Interviewer: How does a binder grip a surface where greasy and aromatic side chains lie among acidic residues and exposed backbone? That is the problem posed by this site on a C-type lysozyme inhibitor domain-containing protein from Neisseriaceae. The binder is a nanobody, numbered sequentially rather than by an antibody convention.

The target sequence: MKHIASILLLALGMTAQATYAAPAKDLPLDDTNCIAQPLTVKRGETYHFRNTAGNVVLTIRPVSPDIIVKGPDGKRIALEKGTDIENGDGFSFADLDRKGRYSITFPRAGKVEQLCVNAAG

The starting nanobody: QLQLVESGGGLVQAGGSMRLSCAASGFYTILAAGWHRQAPGKQRELVAKINGDETYYDDSVKGRFTISRDNTKNTVYLQMNSLKVEDTAVYYCAALIKAGGVLGWYWGQGTQVTVSS

Co-folded model of the target and the binder:
């Protein structure tokens, strides 16, 4: 009541509900900053990763323009399409230029065949 | 159009060494790269990859092969030591490259490595 009531008084702003989002999962990145195997995702599932390098490029296969990427400031970062000269399907990518925690939300269930956080140089 | 080109392949005796190189002409930046190989009758397999300074090696080549990158030459290398007959394959370079504001994944046409006993 005393400690919970104090939190609930601040929760008048909690009508925004963002503060009670389900616990996020970390992207299962290997030592090369890629998923080690294809990742099966559920509708609405959100994953996180931390950008410690600053300038990186997120790449995702197959092309997935509807994936929602948010930076450390909570703003959405648009996905672009990259080409694969040998394979016409290409990939989705985003240039990420800030250190910190990022989120990736998958609006549809599916399989992510490849996902990497690549050094930008 | 940017084209990756492998070089350094050829015939080598078992126990020998060989260095493959992978580069393109022009101004570009390599973000990540890998070497793949395909032996006759087999599927193409990842041999090694590099992303920034982080590397990965297939267990069949770990300790014998080294992938590296020279940023001043925009070139990726595969140093192959203690070569075995089972390393015989066509070796392909693949790289994530930014050039002229375009980001793409590029593949070389392959170079033959033949290890004789």
């Amino acid at each position: 009541m005393k400690h919970i009531a104090s939190i609930l008084l601040l929760a008048l702003g909690m009508t925004a509900q963002a503060t009670y989002a389900a616990p996020a999962k970390d992207l299962p990145l290997d030592d090369t900053n890629c998923i080690a195997q294809p990742l099966t995702v559920k509708r609405g599932e959100t994953y996180h990763f931390r950008n410690t390098a600053g300038n990186v490029v997120l790449t995702i296969r197959p092309v997935s323009p509807d994936i929602i990427v948010k930076g450390p400031d909570g703003k959405r970062i648009a996905l672009e399409k990259g080409t694969d000269i040998e394979n016409g399907d290409g990939f989705s990518f985003a240039d990420l230029d800030r250190k910190g925690r990022y989120s990736i939300t998958f609006p549809r269930a599916g399989k992510v065949e490849q996902l990497c956080v690549n050094a930008a140089g | 159009q940017l084209q990756l080109v492998e070089s350094g392949g050829g015939l080598v005796q078992a126990g020998g060494s060989m260095r493959l190189s992978c580069a393109a002409s022009g101004f570009y930046t390599i973000l990540a790269a890998g070497w793949h190989r395909q032996a006759p009758g087999k599927q193409r397999e990842l041999v090694a990859k590099i992303n920034g300074d982080e590397t990965y090696y297939d267990d069949s080549v770990k300790g014998r092969f080294t992938i590296s990158r020279d940023n001043t030459k925009n070139t990726v290398y595969l140093q192959m030591n203690s070569l075995k007959v089972e390393d015989t394959a066509v070796y392909y370079c693949a790289a994530l490259i930014k050039a002229g504001g375009v980001l793409g994944w590029y593949w070389g046409q392959g170079t033959q490595v033949t290890v004789s006993s």

Designer: Each complex is a computed model, so structures and binding outcomes alike are predictions, not measurements. Every candidate is compared with the incumbent, the best design so far.

Interviewer: Start with L31T, in the binder's CDR1.

Designer: L31 rests against the target's V57 and A120. The candidate ranks lower. It has no reliable pose, but threonine may be too short and polar for that hydrophobic patch.

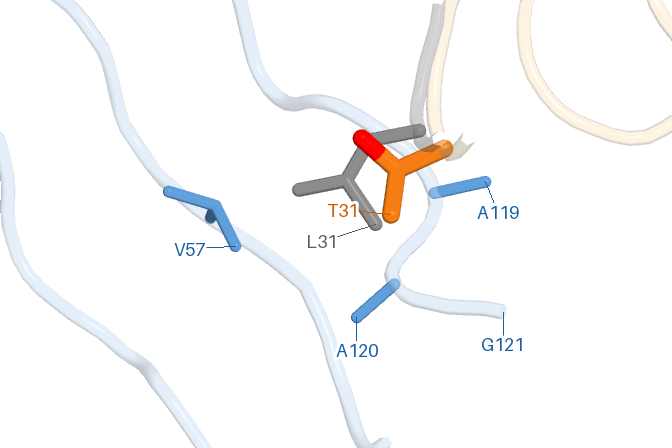
L31T beside target V57 and A120, with the old side chain gray, the new one orange and target residues blue. Only one of the repeated predictions is pictured each time, with dashes for its possible hydrogen bonds; the description keeps to bonds found in a majority of the models.

Interviewer: What about W105H, in CDR3?

Designer: W105 makes a backbone-to-backbone hydrogen bond with target T83 and lies against D84. Histidine is predicted to weaken binding. The pose is uncertain, though a smaller, more polar ring plausibly covers this strand less well.

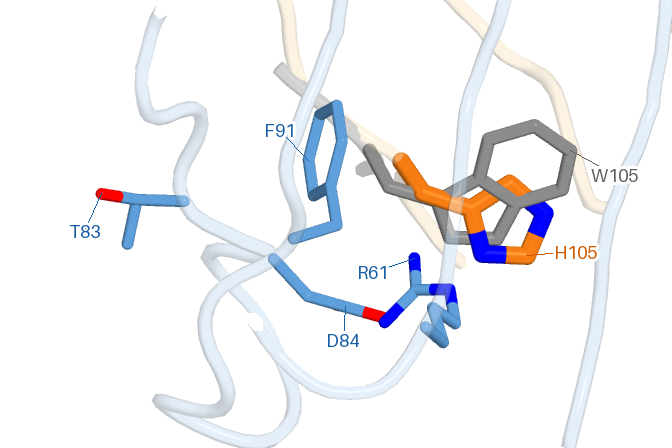
W105H with target T83, D84 and F91.

Interviewer: And T55I, in CDR2?

Designer: T55 only grazes target T32. This candidate comes out behind in the prediction. No dependable pose emerges, and so faint a contact doesn't explain the loss.

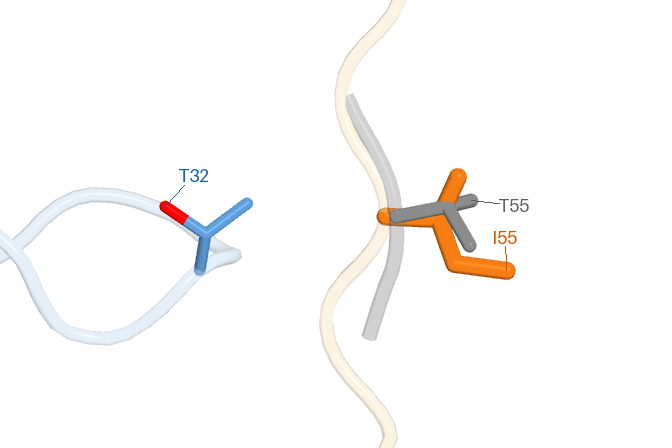
T55I laid onto the earlier design's pose, near target T32.

Interviewer: How does K49N fare in the same loop?

Designer: K49 leans on target T32 and hydrogen-bonds to it. The mutation gives a poorer predicted binder, so the starting design remains the incumbent. Its placement is unresolved; asparagine may lack the reach.

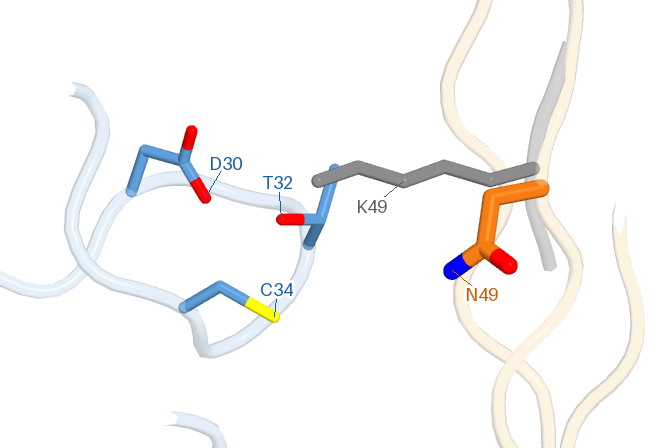
K49N near target D30, T32 and C34.

Interviewer: What does K98R do in CDR3?

Designer: K98 forms a salt bridge with target D95. The candidate ranks far higher and becomes the incumbent. Arginine keeps that bridge, and its broad guanidinium group probably meets the carboxylate with better geometry.

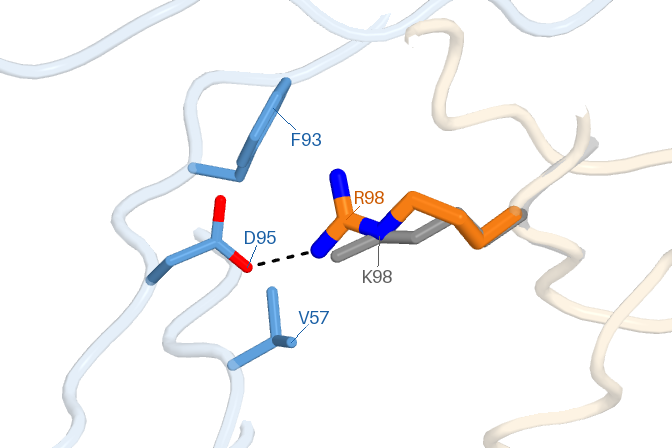
K98R with target V57, F93 and D95.

Interviewer: And V102E, further along CDR3?

Designer: V102 brushes target T83. Glutamate is predicted to strengthen binding and is carried forward. It has no lasting target contact, so the contacts leave the gain unexplained. Perhaps a charged side chain suits a position open to water.

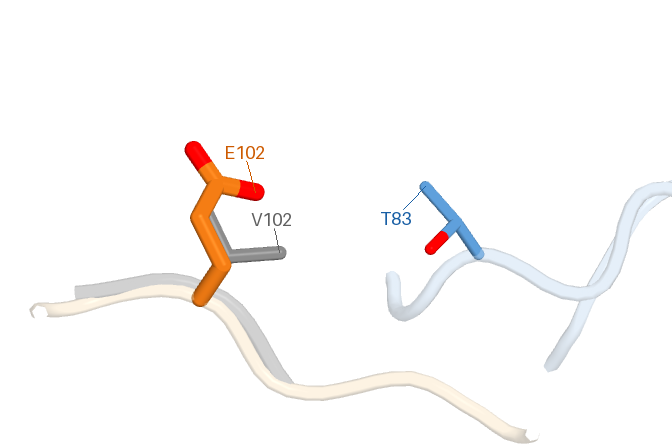
V102E near target T83.

Interviewer: Next door, what about L103V?

Designer: L103 nestles against target F91 and F93, and its backbone hydrogen-bonds to that of T83. The modelled interface deteriorates sharply. Valine keeps those partners, while binder L96 and Y106 gain contacts with target T59 and I85, respectively. Presumably the shorter side chain fits the aromatic rings less snugly.

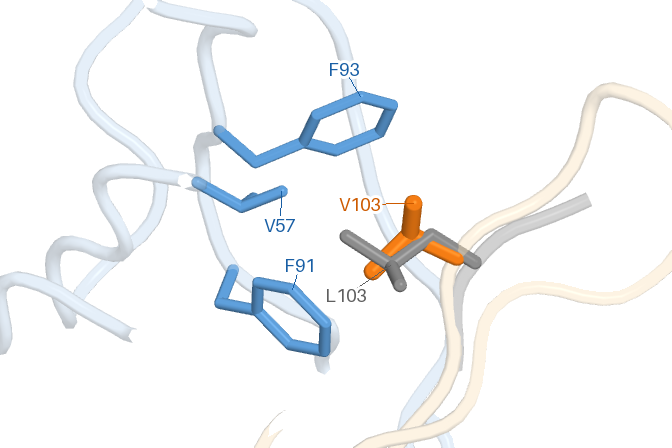
L103V with target V57, F91 and F93.

Interviewer: Back in CDR2, what happens with E54G?

Designer: E54 sits against target D31. Glycine comes out ahead in the prediction and joins the incumbent. It only skims D31 and T32, while binder N51 now settles against T32. Removing a negative charge beside an aspartate likely relieves repulsion.

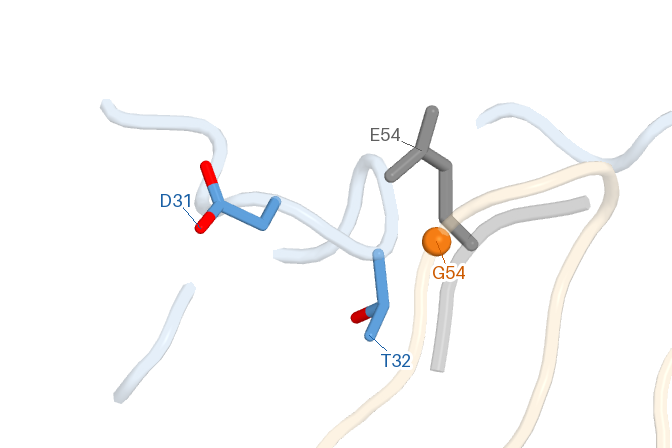
E54G beside target D31 and T32.

Interviewer: How does L31Y compare?

Designer: In the incumbent, L31 touches target V57, A119 and A120. The ranking is essentially unchanged, so leucine stays. Tyrosine keeps those contacts and adds N118, while binder N71 reaches target G121. Given the threonine result, the position seems to need enough nonpolar bulk, without rewarding more.

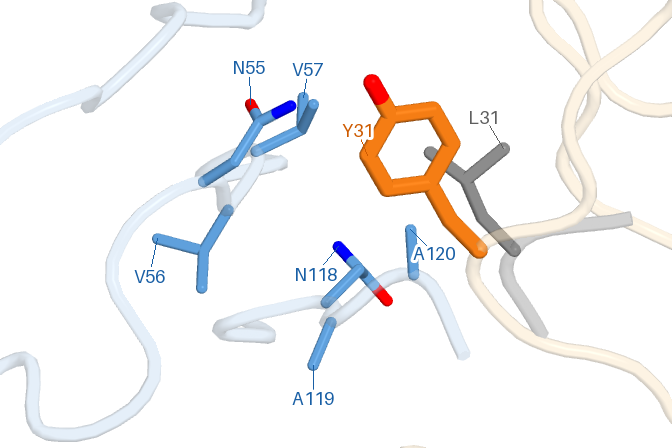
L31Y among target V57, N118, A119 and A120.

Interviewer: And W105F?

Designer: W105 now covers target D84 and F91, alongside its backbone bond to T83. The prediction is about level, and tryptophan remains. Phenylalanine holds T83 and D84 but not F91. Binder W107 loses a hydrogen bond to D84, and binder L96 gains target T59. A nonpolar ring apparently suffices where histidine's polar one does not.

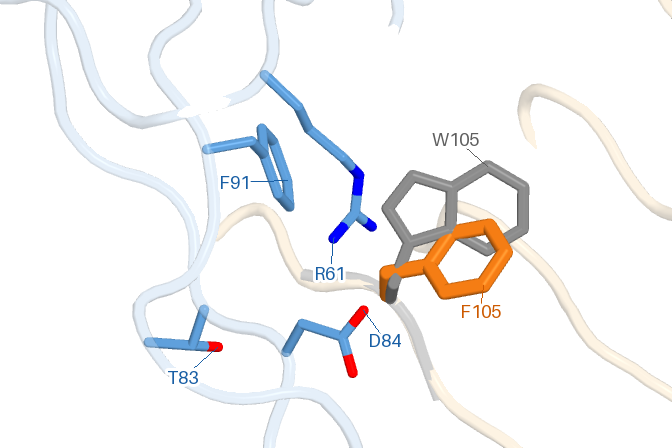
W105F with target T83, D84 and F91.

Interviewer: What about N51L, in CDR2?

Designer: N51 hydrogen-bonds to the target backbone at T32, V117 and A119. This candidate is a far poorer predicted binder. Leucine merely rests against target N118. Without the amide, it presumably cannot tie those stretches together, leaving their polar groups unpartnered.

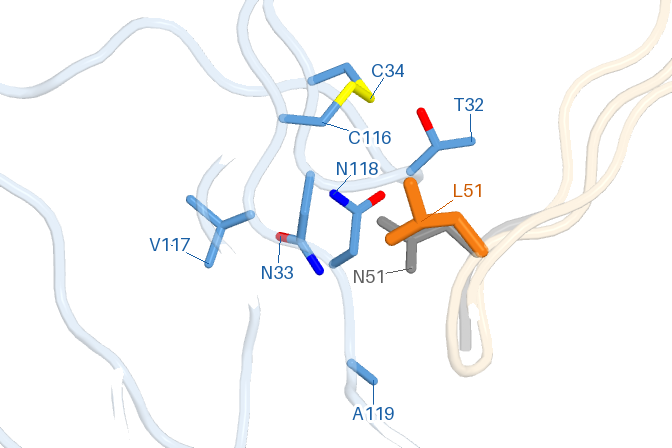
N51L among target T32, V117, N118 and A119.

Interviewer: Where does A32S, in CDR1, land?

Designer: Binder A32 has marginal contact with target N118. Serine ranks about the same and is not kept. It hydrogen-bonds to N118, and binder L96 picks up target T59, but the bond from binder W107 to target D84 disappears. The changes may cancel, or the new bond may just replace one to water.

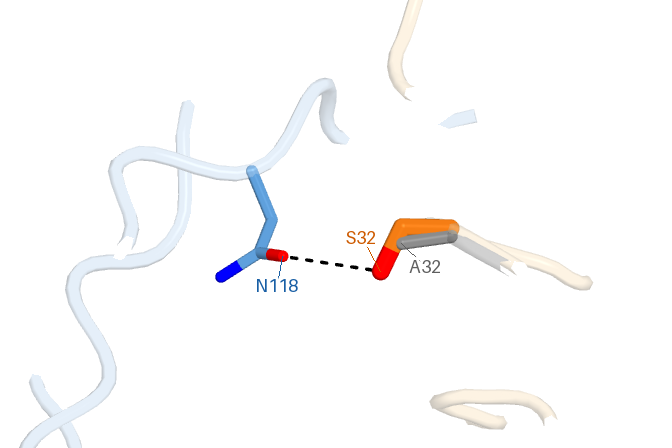
A32S beside target N118.

Interviewer: And G52N, in CDR2?

Designer: G52 lightly touches target A119. The modelled interface deteriorates. Asparagine bonds to the A119 backbone, and binder D53 gains target T32, N33 and N118. However, binder N51 loses its V117 bond and its packing against T32, and binder L31 leaves V57. The added side chain seems to displace more valuable contacts.

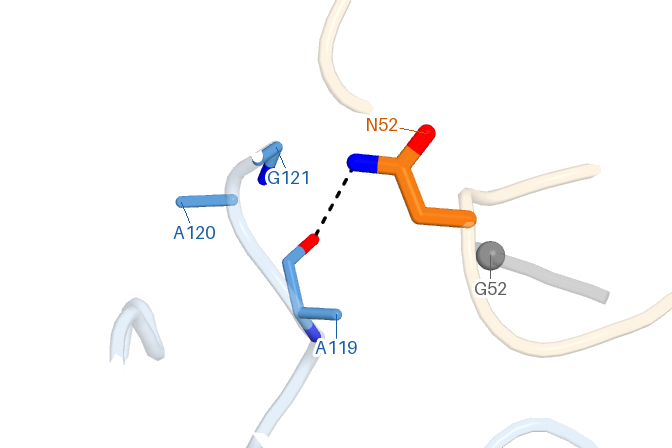
G52N near target A119, A120 and G121.

Interviewer: What does L103W do?

Designer: L103 lies against target F91 and F93, with its backbone bonded to T83. The candidate ranks lower. Tryptophan retains all that, reaches target V57 and hydrogen-bonds to D95, with further contacts appearing elsewhere. Since valine also falls behind, I infer that leucine's shape matters more than extra contact.

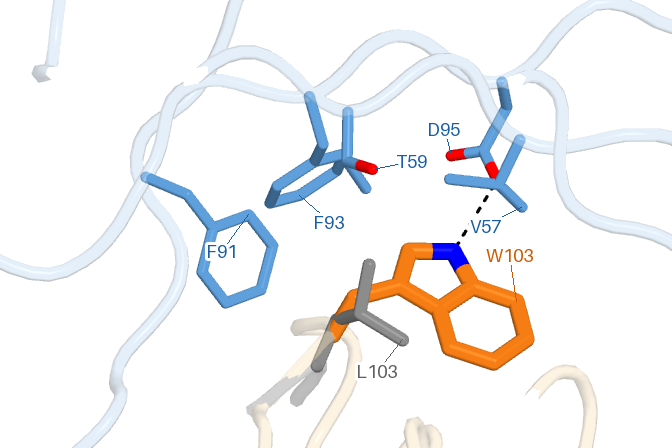
L103W with target V57, F91, F93 and D95.

Interviewer: How about T29I, in CDR1?

Designer: T29 just reaches target A120 and G121. Predicted binding hardly moves, and the incumbent stands. Isoleucine grazes only A120. Binder G52 and R69 gain hydrogen bonds to the target backbone nearby, while binder L31 loses A120. The position is probably too peripheral to matter much.

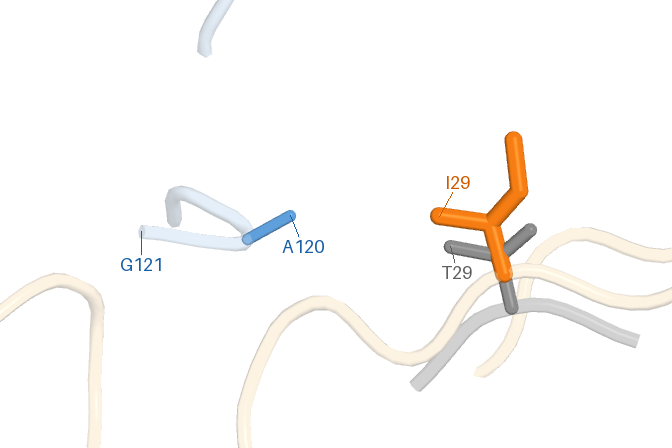
T29I near target A120 and G121.

Interviewer: And K49N, applied to the current incumbent?

Designer: Here K49 rests on target T32 without the hydrogen bond. The mutation again comes out behind in the prediction. Asparagine makes no persistent target contact, suggesting that lysine's length is useful in itself.

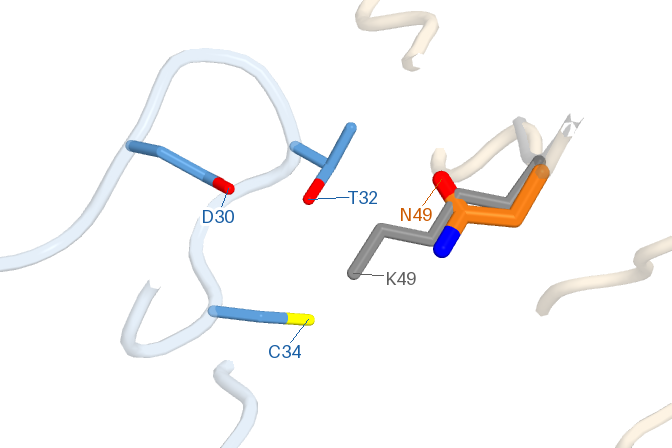
K49N with target D30, T32 and C34.

Interviewer: Which design leads overall?

Designer: The one carrying E54G, K98R and V102E. It ranks far higher than the start, with a confidently modelled interface.

Its sequence: QLQLVESGGGLVQAGGSMRLSCAASGFYTILAAGWHRQAPGKQRELVAKINGDGTYYDDSVKGRFTISRDNTKNTVYLQMNSLKVEDTAVYYCAALIRAGGELGWYWGQGTQVTVSS

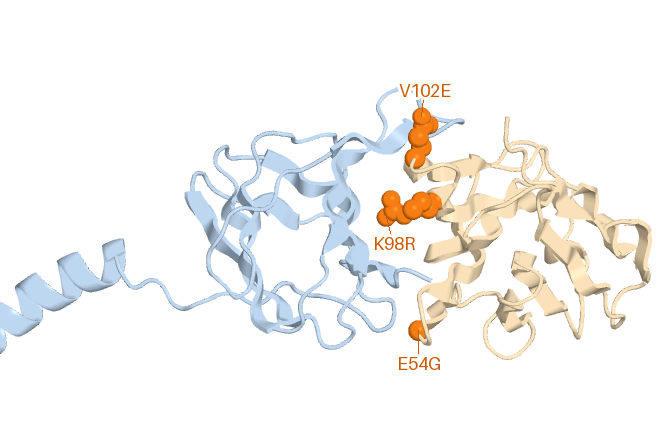
The whole final complex, target pale blue and binder pale orange, with E54G, K98R and V102E as orange spheres.

Interviewer: So what does this target want from a binder?

Designer: In CDR3, the predictions favor arginine at 98 for target D95, leucine at 103 for F91 and F93, and tryptophan or phenylalanine at 105, with the loop's backbone paired to T83. In CDR1, they favor leucine or tyrosine at 31, over target V57 and A120. In CDR2, they favor asparagine at 51 to bond the target backbone, lysine at 49 to reach T32, and glycine at 52 and 54. Glutamate is preferred to valine at 102, and threonine to isoleucine at 55, for unclear reasons. Framework R44 and W107 meet target E86 in the model, but no candidate tests them.

The predictions argue against an acid beside target D31, smaller polar residues at binder positions 31 and 105, resizing 103 or losing the amide at 51. Added contacts alone are no sign of stronger predicted binding.